The target is a phage ABA sandwich domain-containing protein from Desulfovibrionaceae.

Target sequence: MAEYTYESLEALLKERIGDAMPEGAMEDIHKALKITEKMEEDGWKFQLEDLSRGSMTETDWRATLKKDGKEFAGQSDHAALAVCVAVADAIVG

Starting minibinder sequence: QSKEEKEIRKRELEKELKSLRKIIRILLRKLEKSPKNRKELREMLRIVIDYREKVIAEYKKLQ

Computed backbone of the complex, before any changes:
């Protein structure tokens, strides 16, 4: 389980996945989901869960990536960030 | 702008948020169950999730 700052997460993803990391993917669910498409081409299974309860304005997301019996997850009130954390954890292993 | 207009808009946005949560959860269930159509489901999810975030932001400005 890794802890990230915004900058350390962005740097890690740019270093490890290069062109597959679009600028602003941590703030844009469209770009974050394109990363998961690439991960699935490489054999990962991606899933996203909506964990929100009660409050309509408080969001909570859990993204998971599974491969070879291993599962990695990210959680955040922002969907794009949850996805990017899961990707970073999967890459780090 | 007036208190009445803001309250009407808040109620509209609350209805929208309830609908969006239902739609998103349906799409997520389909994504979990379907090894096919994942690209199309991802496309639909990005649109609805992005819209939900915009509706939340507008709602919070009216608070």
């Amino acid at each position: 389980m890794a802890e990230y700052t915004y900058e350390s997460l962005e740097a890690l993803l740019k270093e490890r996945i290069g062109d597959a990391m679009p600028e602003g993917a941590m703030e844009d669910i469209h770009k974050a989901l394109k990363i998961t498409e690439k991960m699935e081409e490489d054999g990962w299974k991606f899933q996203l869960e909506d964990l929100s309860r009660g409050s309509m304005t408080e969001t909570d997301w859990r993204a998971t990536l599974k491969k070879d019996g291993k599962e990695f997850a990210g959680q955040s009130d922002h969907a794009a960030l949850a996805v990017c954390v899961a990707v970073a954890d999967a890459i780090v292993g | 702008q007036s208190k009445e207009e803001k309250e009407i808009r808040k109620r509209e946005l609350e209805k929208e948020l309830k609908s969006l949560r239902k739609i998103i959860r349906i799409l997520l269930r389909k994504l979990e169950k379907s090894p096919k159509n994942r690209k199309e489901l991802r496309e639909m999810l990005r649109i609805v999730i992005d819209y939900r975030e915009k509706v939340i932001a507008e709602y919070k400005k009216l608070q």

Every structure and binding outcome here is a computed prediction, and none comes from measurement.

## Design 1: L28R

The starting binder is the first template, the best design so far on which substitutions are made. Its L28, in helix 1, rests against target strand residues L48 and E49. With L28R, the predicted association with the target deteriorates sharply. No reliable bound arrangement emerges, perhaps because a long, charged side chain fits poorly where leucine lay.

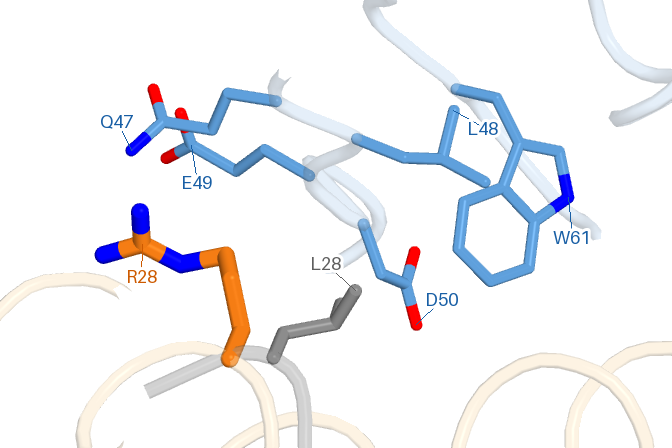
Binder substitution L28R beside target L48, E49 and W61, with the old side chain gray, the new one orange and target residues blue. The close-ups each come from a single predicted structure, whose polar contacts are dashed; the text follows the consensus of the predictions, so the two can differ.

## Design 2: L28H/R46W

This design replaces L28 together with R46, a helix 2 residue that touches target H30. Carrying L28H/R46W, the binder is predicted to bind less well than the template. H28 hydrogen-bonds to the backbone of target L48, and W46 lies against target I29 and H30. Although other hydrogen bonds appear, binder R25 loses its salt bridge to target D50 and binder E32 leaves target Q47. These losses may outweigh the gains.

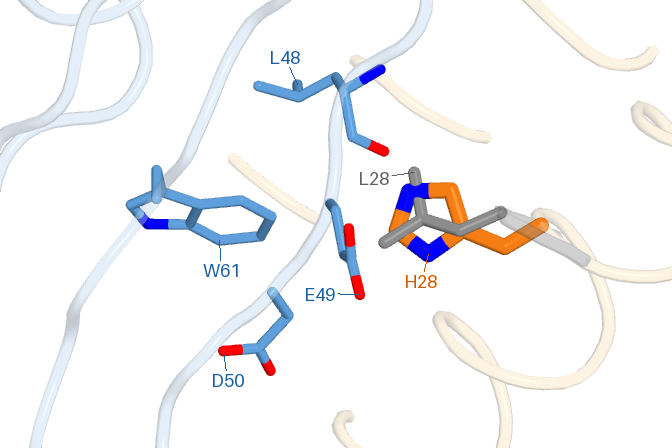
Binder substitution L28H with target L48, E49, D50 and W61.

## Design 3: R42L

Binder R42, in helix 2, leans on L33 in a target helix. The predicted bottom line on R42L is poorer binding. The new leucine only grazes target L33, which suggests that being hydrophobic is not enough here if the shape does not fit.

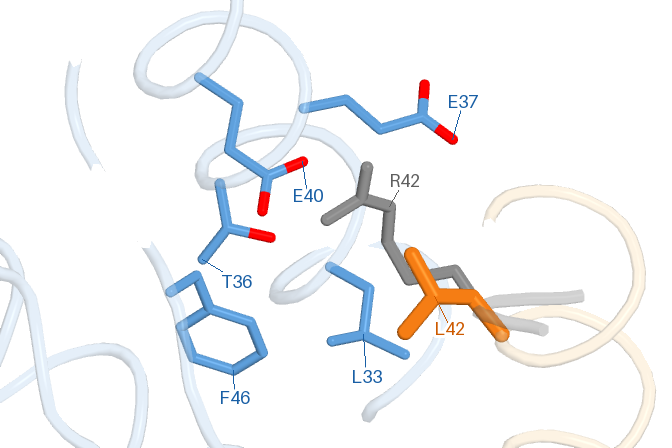
Binder substitution R42L with target L33, T36, E37 and E40.

## Design 4: E14Q/R21K

In helix 1, E14 has no lasting contact with the target, while R21 brushes target D50 and loop residues S52 to G54. If the binder takes on E14Q/R21K, its engagement is expected to be impaired. Q14 now touches target M56, and K21 hydrogen-bonds to the backbone of target S52. These contacts do not explain the decline.

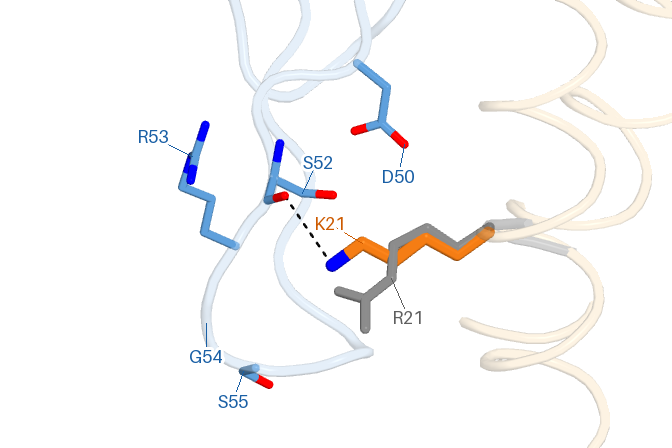
Binder substitution R21K with target D50, S52, R53 and G54.

## Design 5: R52K

Binder R52, in helix 2, forms a salt bridge with target D50 and a hydrogen bond with target S52. With R52K, the modelled association seems to hold. Lysine keeps both interactions, so a flexible positive side chain may be what matters. Elsewhere, gains along the target loop accompany losses, including the salt bridge from binder R25 to target D50. The template keeps R52.

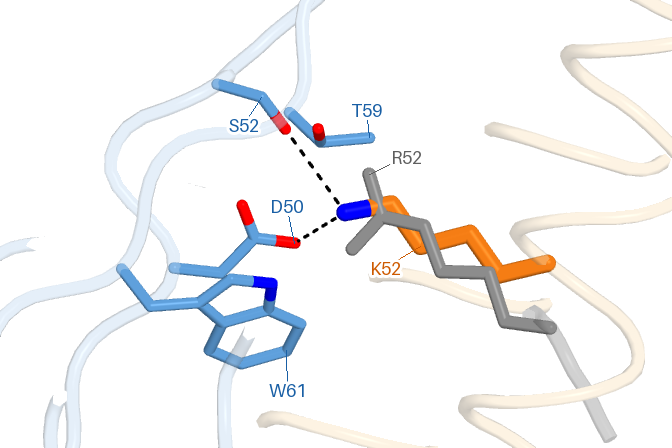
Binder substitution R52K with target D50, S52, T59 and W61.

## Design 6: R42H/R52N

Here R42, which meets target L33, changes along with R52, the partner of target D50 and S52. Carrying R42H/R52N, the binder is predicted to bind far less well than the template. The complex is too uncertain for its contacts to be read. Neutral asparagine cannot keep the salt bridge, a plausible cost, but histidine may also contribute.

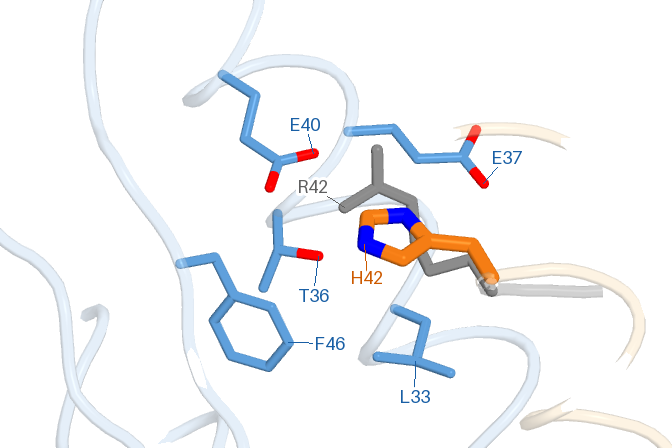
Binder substitution R42H with target L33, T36, E37 and E40.

## Design 7: K18E/R42A

Binder K18, in helix 1, touches target M56, and R42 sits against target L33. The predicted bottom line on K18E/R42A is improved binding, and this design becomes the template.

E18 makes no persistent contact, while A42 still meets target L33. Binder R38 gains hydrogen bonds to target T36 and the backbone of target L33, and binder L28 reaches target W61. The small alanine may let R38 settle against the target helix, although neither substitution is tested alone.

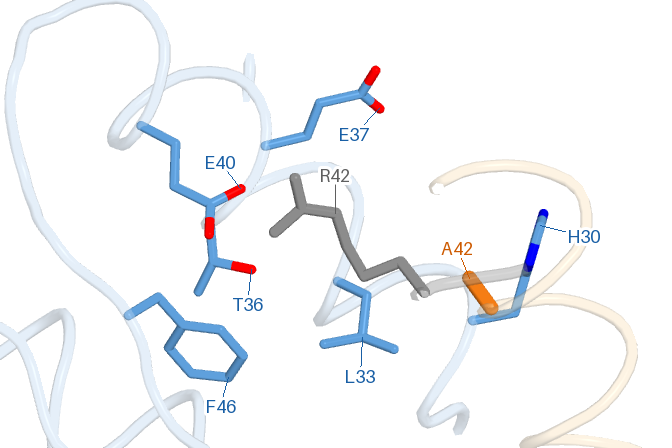
Binder substitution R42A with target L33, T36, E37 and E40.

## Design 8: L28R

In the new template, L28 nestles among target L48, E49, D50 and W61. If the binder takes on L28R, its engagement is expected to be severely impaired. As before, the binder cannot be placed reliably. The repeat suggests that arginine suits this partly nonpolar site poorly, despite the acidic residues nearby.

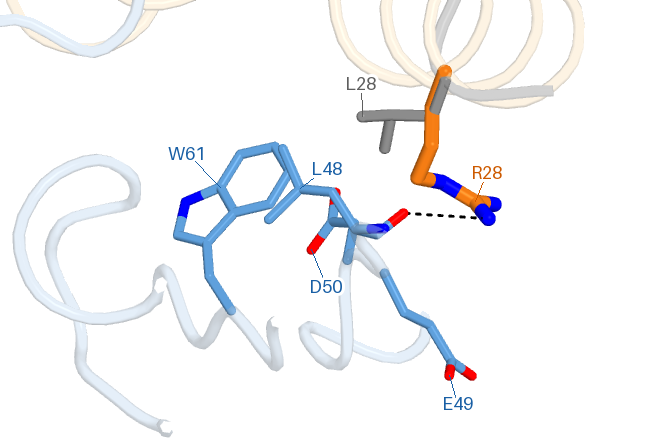
Binder substitution L28R with target L48, E49, D50 and W61.

## Design 9: L28G

Glycine removes the side chain that binder L28 sets against the target strand and W61. With L28G, the predicted association deteriorates. G28 retains only a faint contact with target L48, though binder I24 now meets target D50. Lost packing is the likely cost, and glycine may also loosen helix 1.

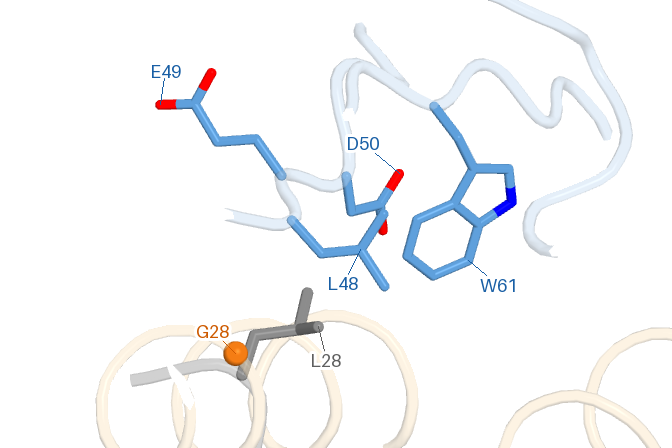
Binder substitution L28G with target L48, E49, D50 and W61.

## Design 10: R38N

Binder R38, in helix 2, lies along target L33 and E37, hydrogen-bonds to the L33 backbone and T36, and forms a salt bridge with target E40. Carrying R38N, the binder falls below the template in predicted binding. N38 has no stable hold on the target, probably because it lacks arginine's reach and charge. A new hydrogen bond from binder E43 to target H30 apparently does not compensate.

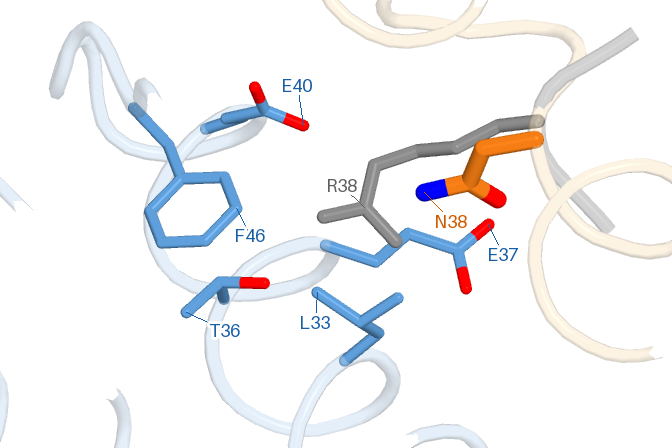
Binder substitution R38N with target L33, T36, E37 and E40.

## Design 11: R25E/L28Q

Binder R25 hydrogen-bonds to the backbone of target D50 and S52, and L28, a helical turn away, covers the target strand and W61. The predicted bottom line on R25E/L28Q is much poorer binding.

E25 forms a salt bridge with target R53, while Q28 touches target E49 and hydrogen-bonds to the backbone of target D50. These polar contacts may be a poor exchange for R25's backbone bonds and leucine's nonpolar fit. Binder R29 also ends up near target R53, where the like charges could repel.

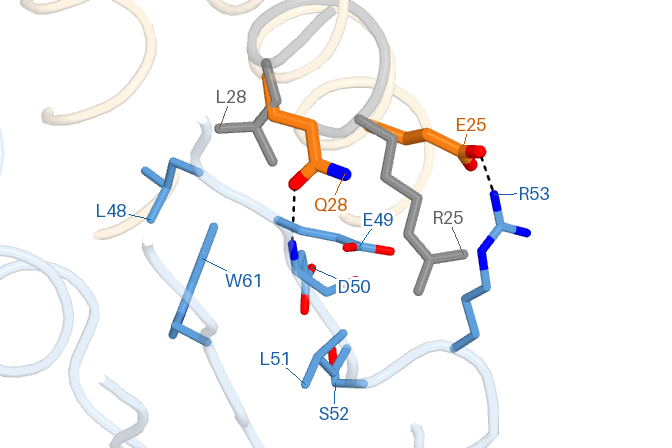
Binder substitutions R25E/L28Q with target L48, E49, D50, S52, R53 and W61.

## Design 12: L28F/R46S

This design changes L28, beside the target strand and W61, and R46, which rests on target I29 and H30. If the binder takes on L28F/R46S, its engagement is expected to be greatly impaired. No dependable complex is obtained. The phenylalanine ring may be too bulky for the site, but its effect cannot be separated from that of serine.

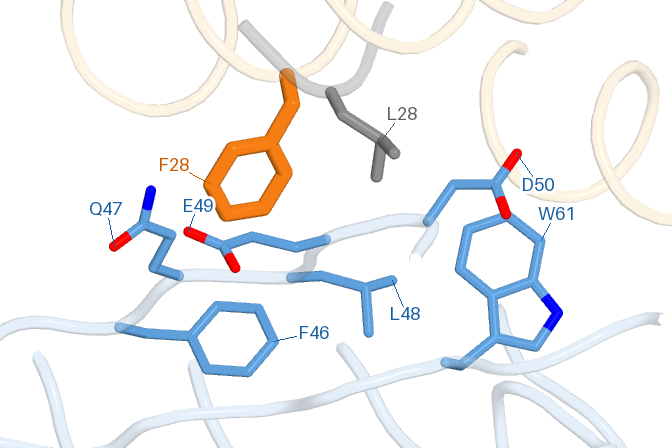
Binder substitution L28F with target L48, E49, D50 and W61.

## Design 13: L28M/R38K

Both substitutions are chemically conservative, replacing L28 at the target strand and R38 at target L33, T36, E37 and E40. With L28M/R38K, the modelled association deteriorates sharply. The binder's placement is uncertain, leaving no contacts to interpret. Methionine lacks leucine's branched shape and lysine lacks arginine's broad hydrogen-bonding group, so either or both could be responsible.

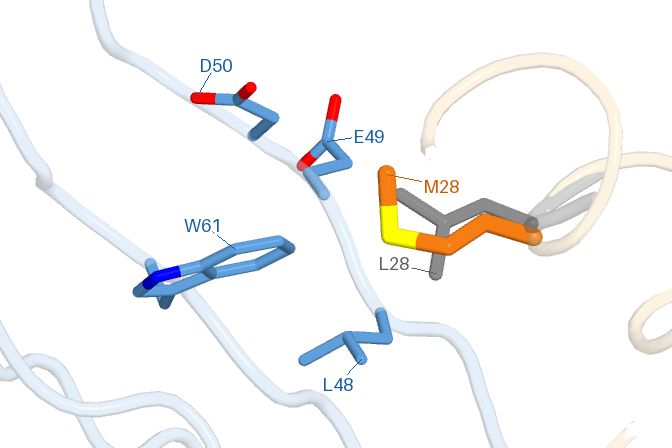
Binder substitution L28M with target L48, E49, D50 and W61.

## Design 14: R46G

Binder R46 lies against I29 and H30 of the target helix. Carrying R46G, the binder is predicted to bind better than the template, and takes its place.

G46 only skims target I29, H30 and L33. Elsewhere, binder K39 gains a salt bridge to target E37, and binder R25 and R38 settle against target D50 and E40, respectively. Binder L28 and L31 lose touch with target W61 and L33, respectively. Removing a large side chain may let the helices seat more favorably overall.

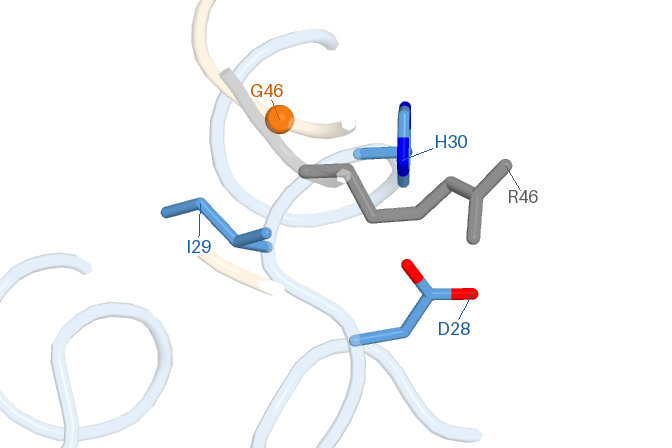
Binder substitution R46G with target D28, I29 and H30.

## Design 15: I47N

Binder I47, in helix 2, makes only glancing contact with target H30. The bottom line on I47N is that predicted binding is essentially unaffected. N47 hydrogen-bonds to that histidine, but the bond may do little more than replace bonds to water. The template keeps I47.

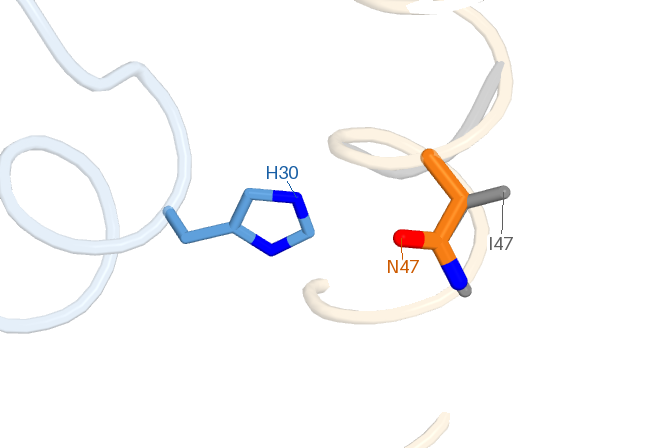
Binder substitution I47N with target H30.

## Design 16: E14V/A42E

In the current template, E14 touches target M56 and A42 touches target L33. If the binder takes on E14V/A42E, its engagement is expected to be impaired. V14 hardly reaches target M56, and E42 brings a negative charge close to target E40. Binder R38 also loses its hydrogen bonds to target L33 and T36. Repulsion and a disturbed R38 are plausible causes, though valine may share the blame.

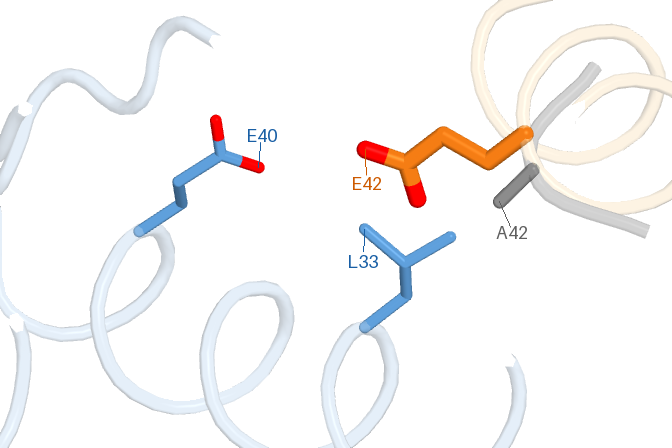
Binder substitution A42E with target L33 and E40.

## Design 17: E43D/G46A

In helix 2, E43 lightly brushes target H30, and G46 skims target I29, H30 and L33. With E43D/G46A, the predicted association seems to hold. D43 stays at the margin of target H30, while A46 makes fuller contact with target I29 and H30. There appears to be room for a methyl group, but the pair brings no clear gain and is not carried forward.

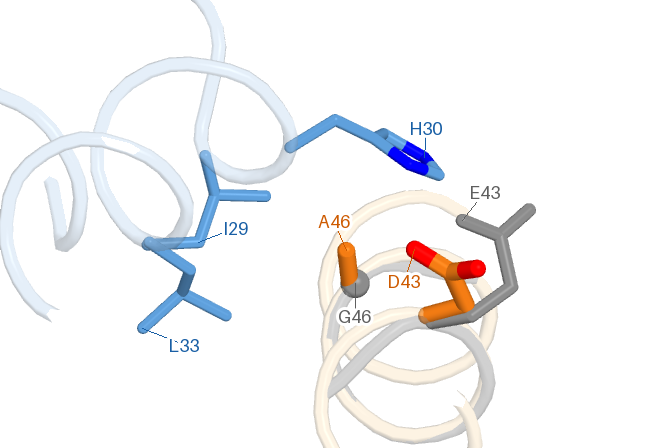
Binder substitutions E43D/G46A with target I29, H30 and L33.

## The final design and what the target favors

The best design overall is design 14, which carries K18E/R42A/R46G and is predicted to bind far better than the starting binder.

Final sequence: QSKEEKEIRKRELEKELESLRKIIRILLRKLEKSPKNRKELAEMLGIVIDYREKVIAEYKKLQ

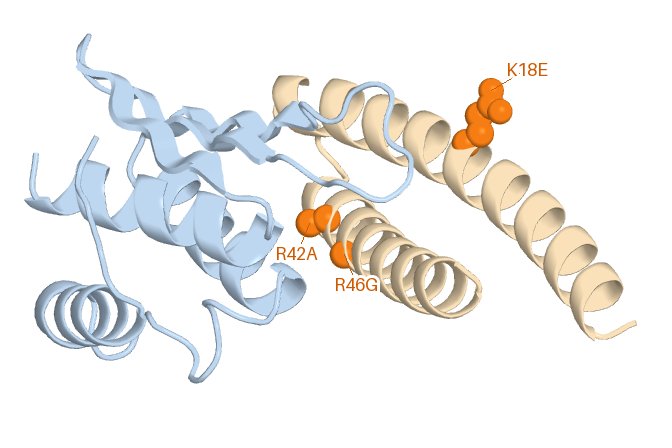
The whole final complex, with the target pale blue, the binder pale orange and the side chains that differ from the start as orange spheres.

On binder helix 1, the predictions favor leucine at position 28, against target L48, E49 and D50. Every design that replaces it fares worse, although only arginine and glycine are tested alone. Nearby, target D50 and S52 are held by positive side chains, binder R25 and R52. Lysine serves about as well at 52, whereas paired substitutions that remove either positive charge fare much worse.

Along the target helix, the predictions favor arginine at binder position 38, reaching target L33, T36 and E40, with binder K39 pairing with target E37. They also favor small side chains farther along helix 2: glycine or apparently alanine at 46, and alanine at 42, whose benefit is seen only together with K18E.

The modelled interface also rests on positions that are never varied. Binder I24 and I49 meet target W61, binder L45 meets target L33, and binder L17, I56 and Y59 lie against the target loop at M56 and T57.

The predictions argue against arginine or glycine at binder position 28, a short neutral side chain at 38, and leucine or probably a negative charge at 42. They also give little reason to trade a well-fitting nonpolar contact for an added hydrogen bond.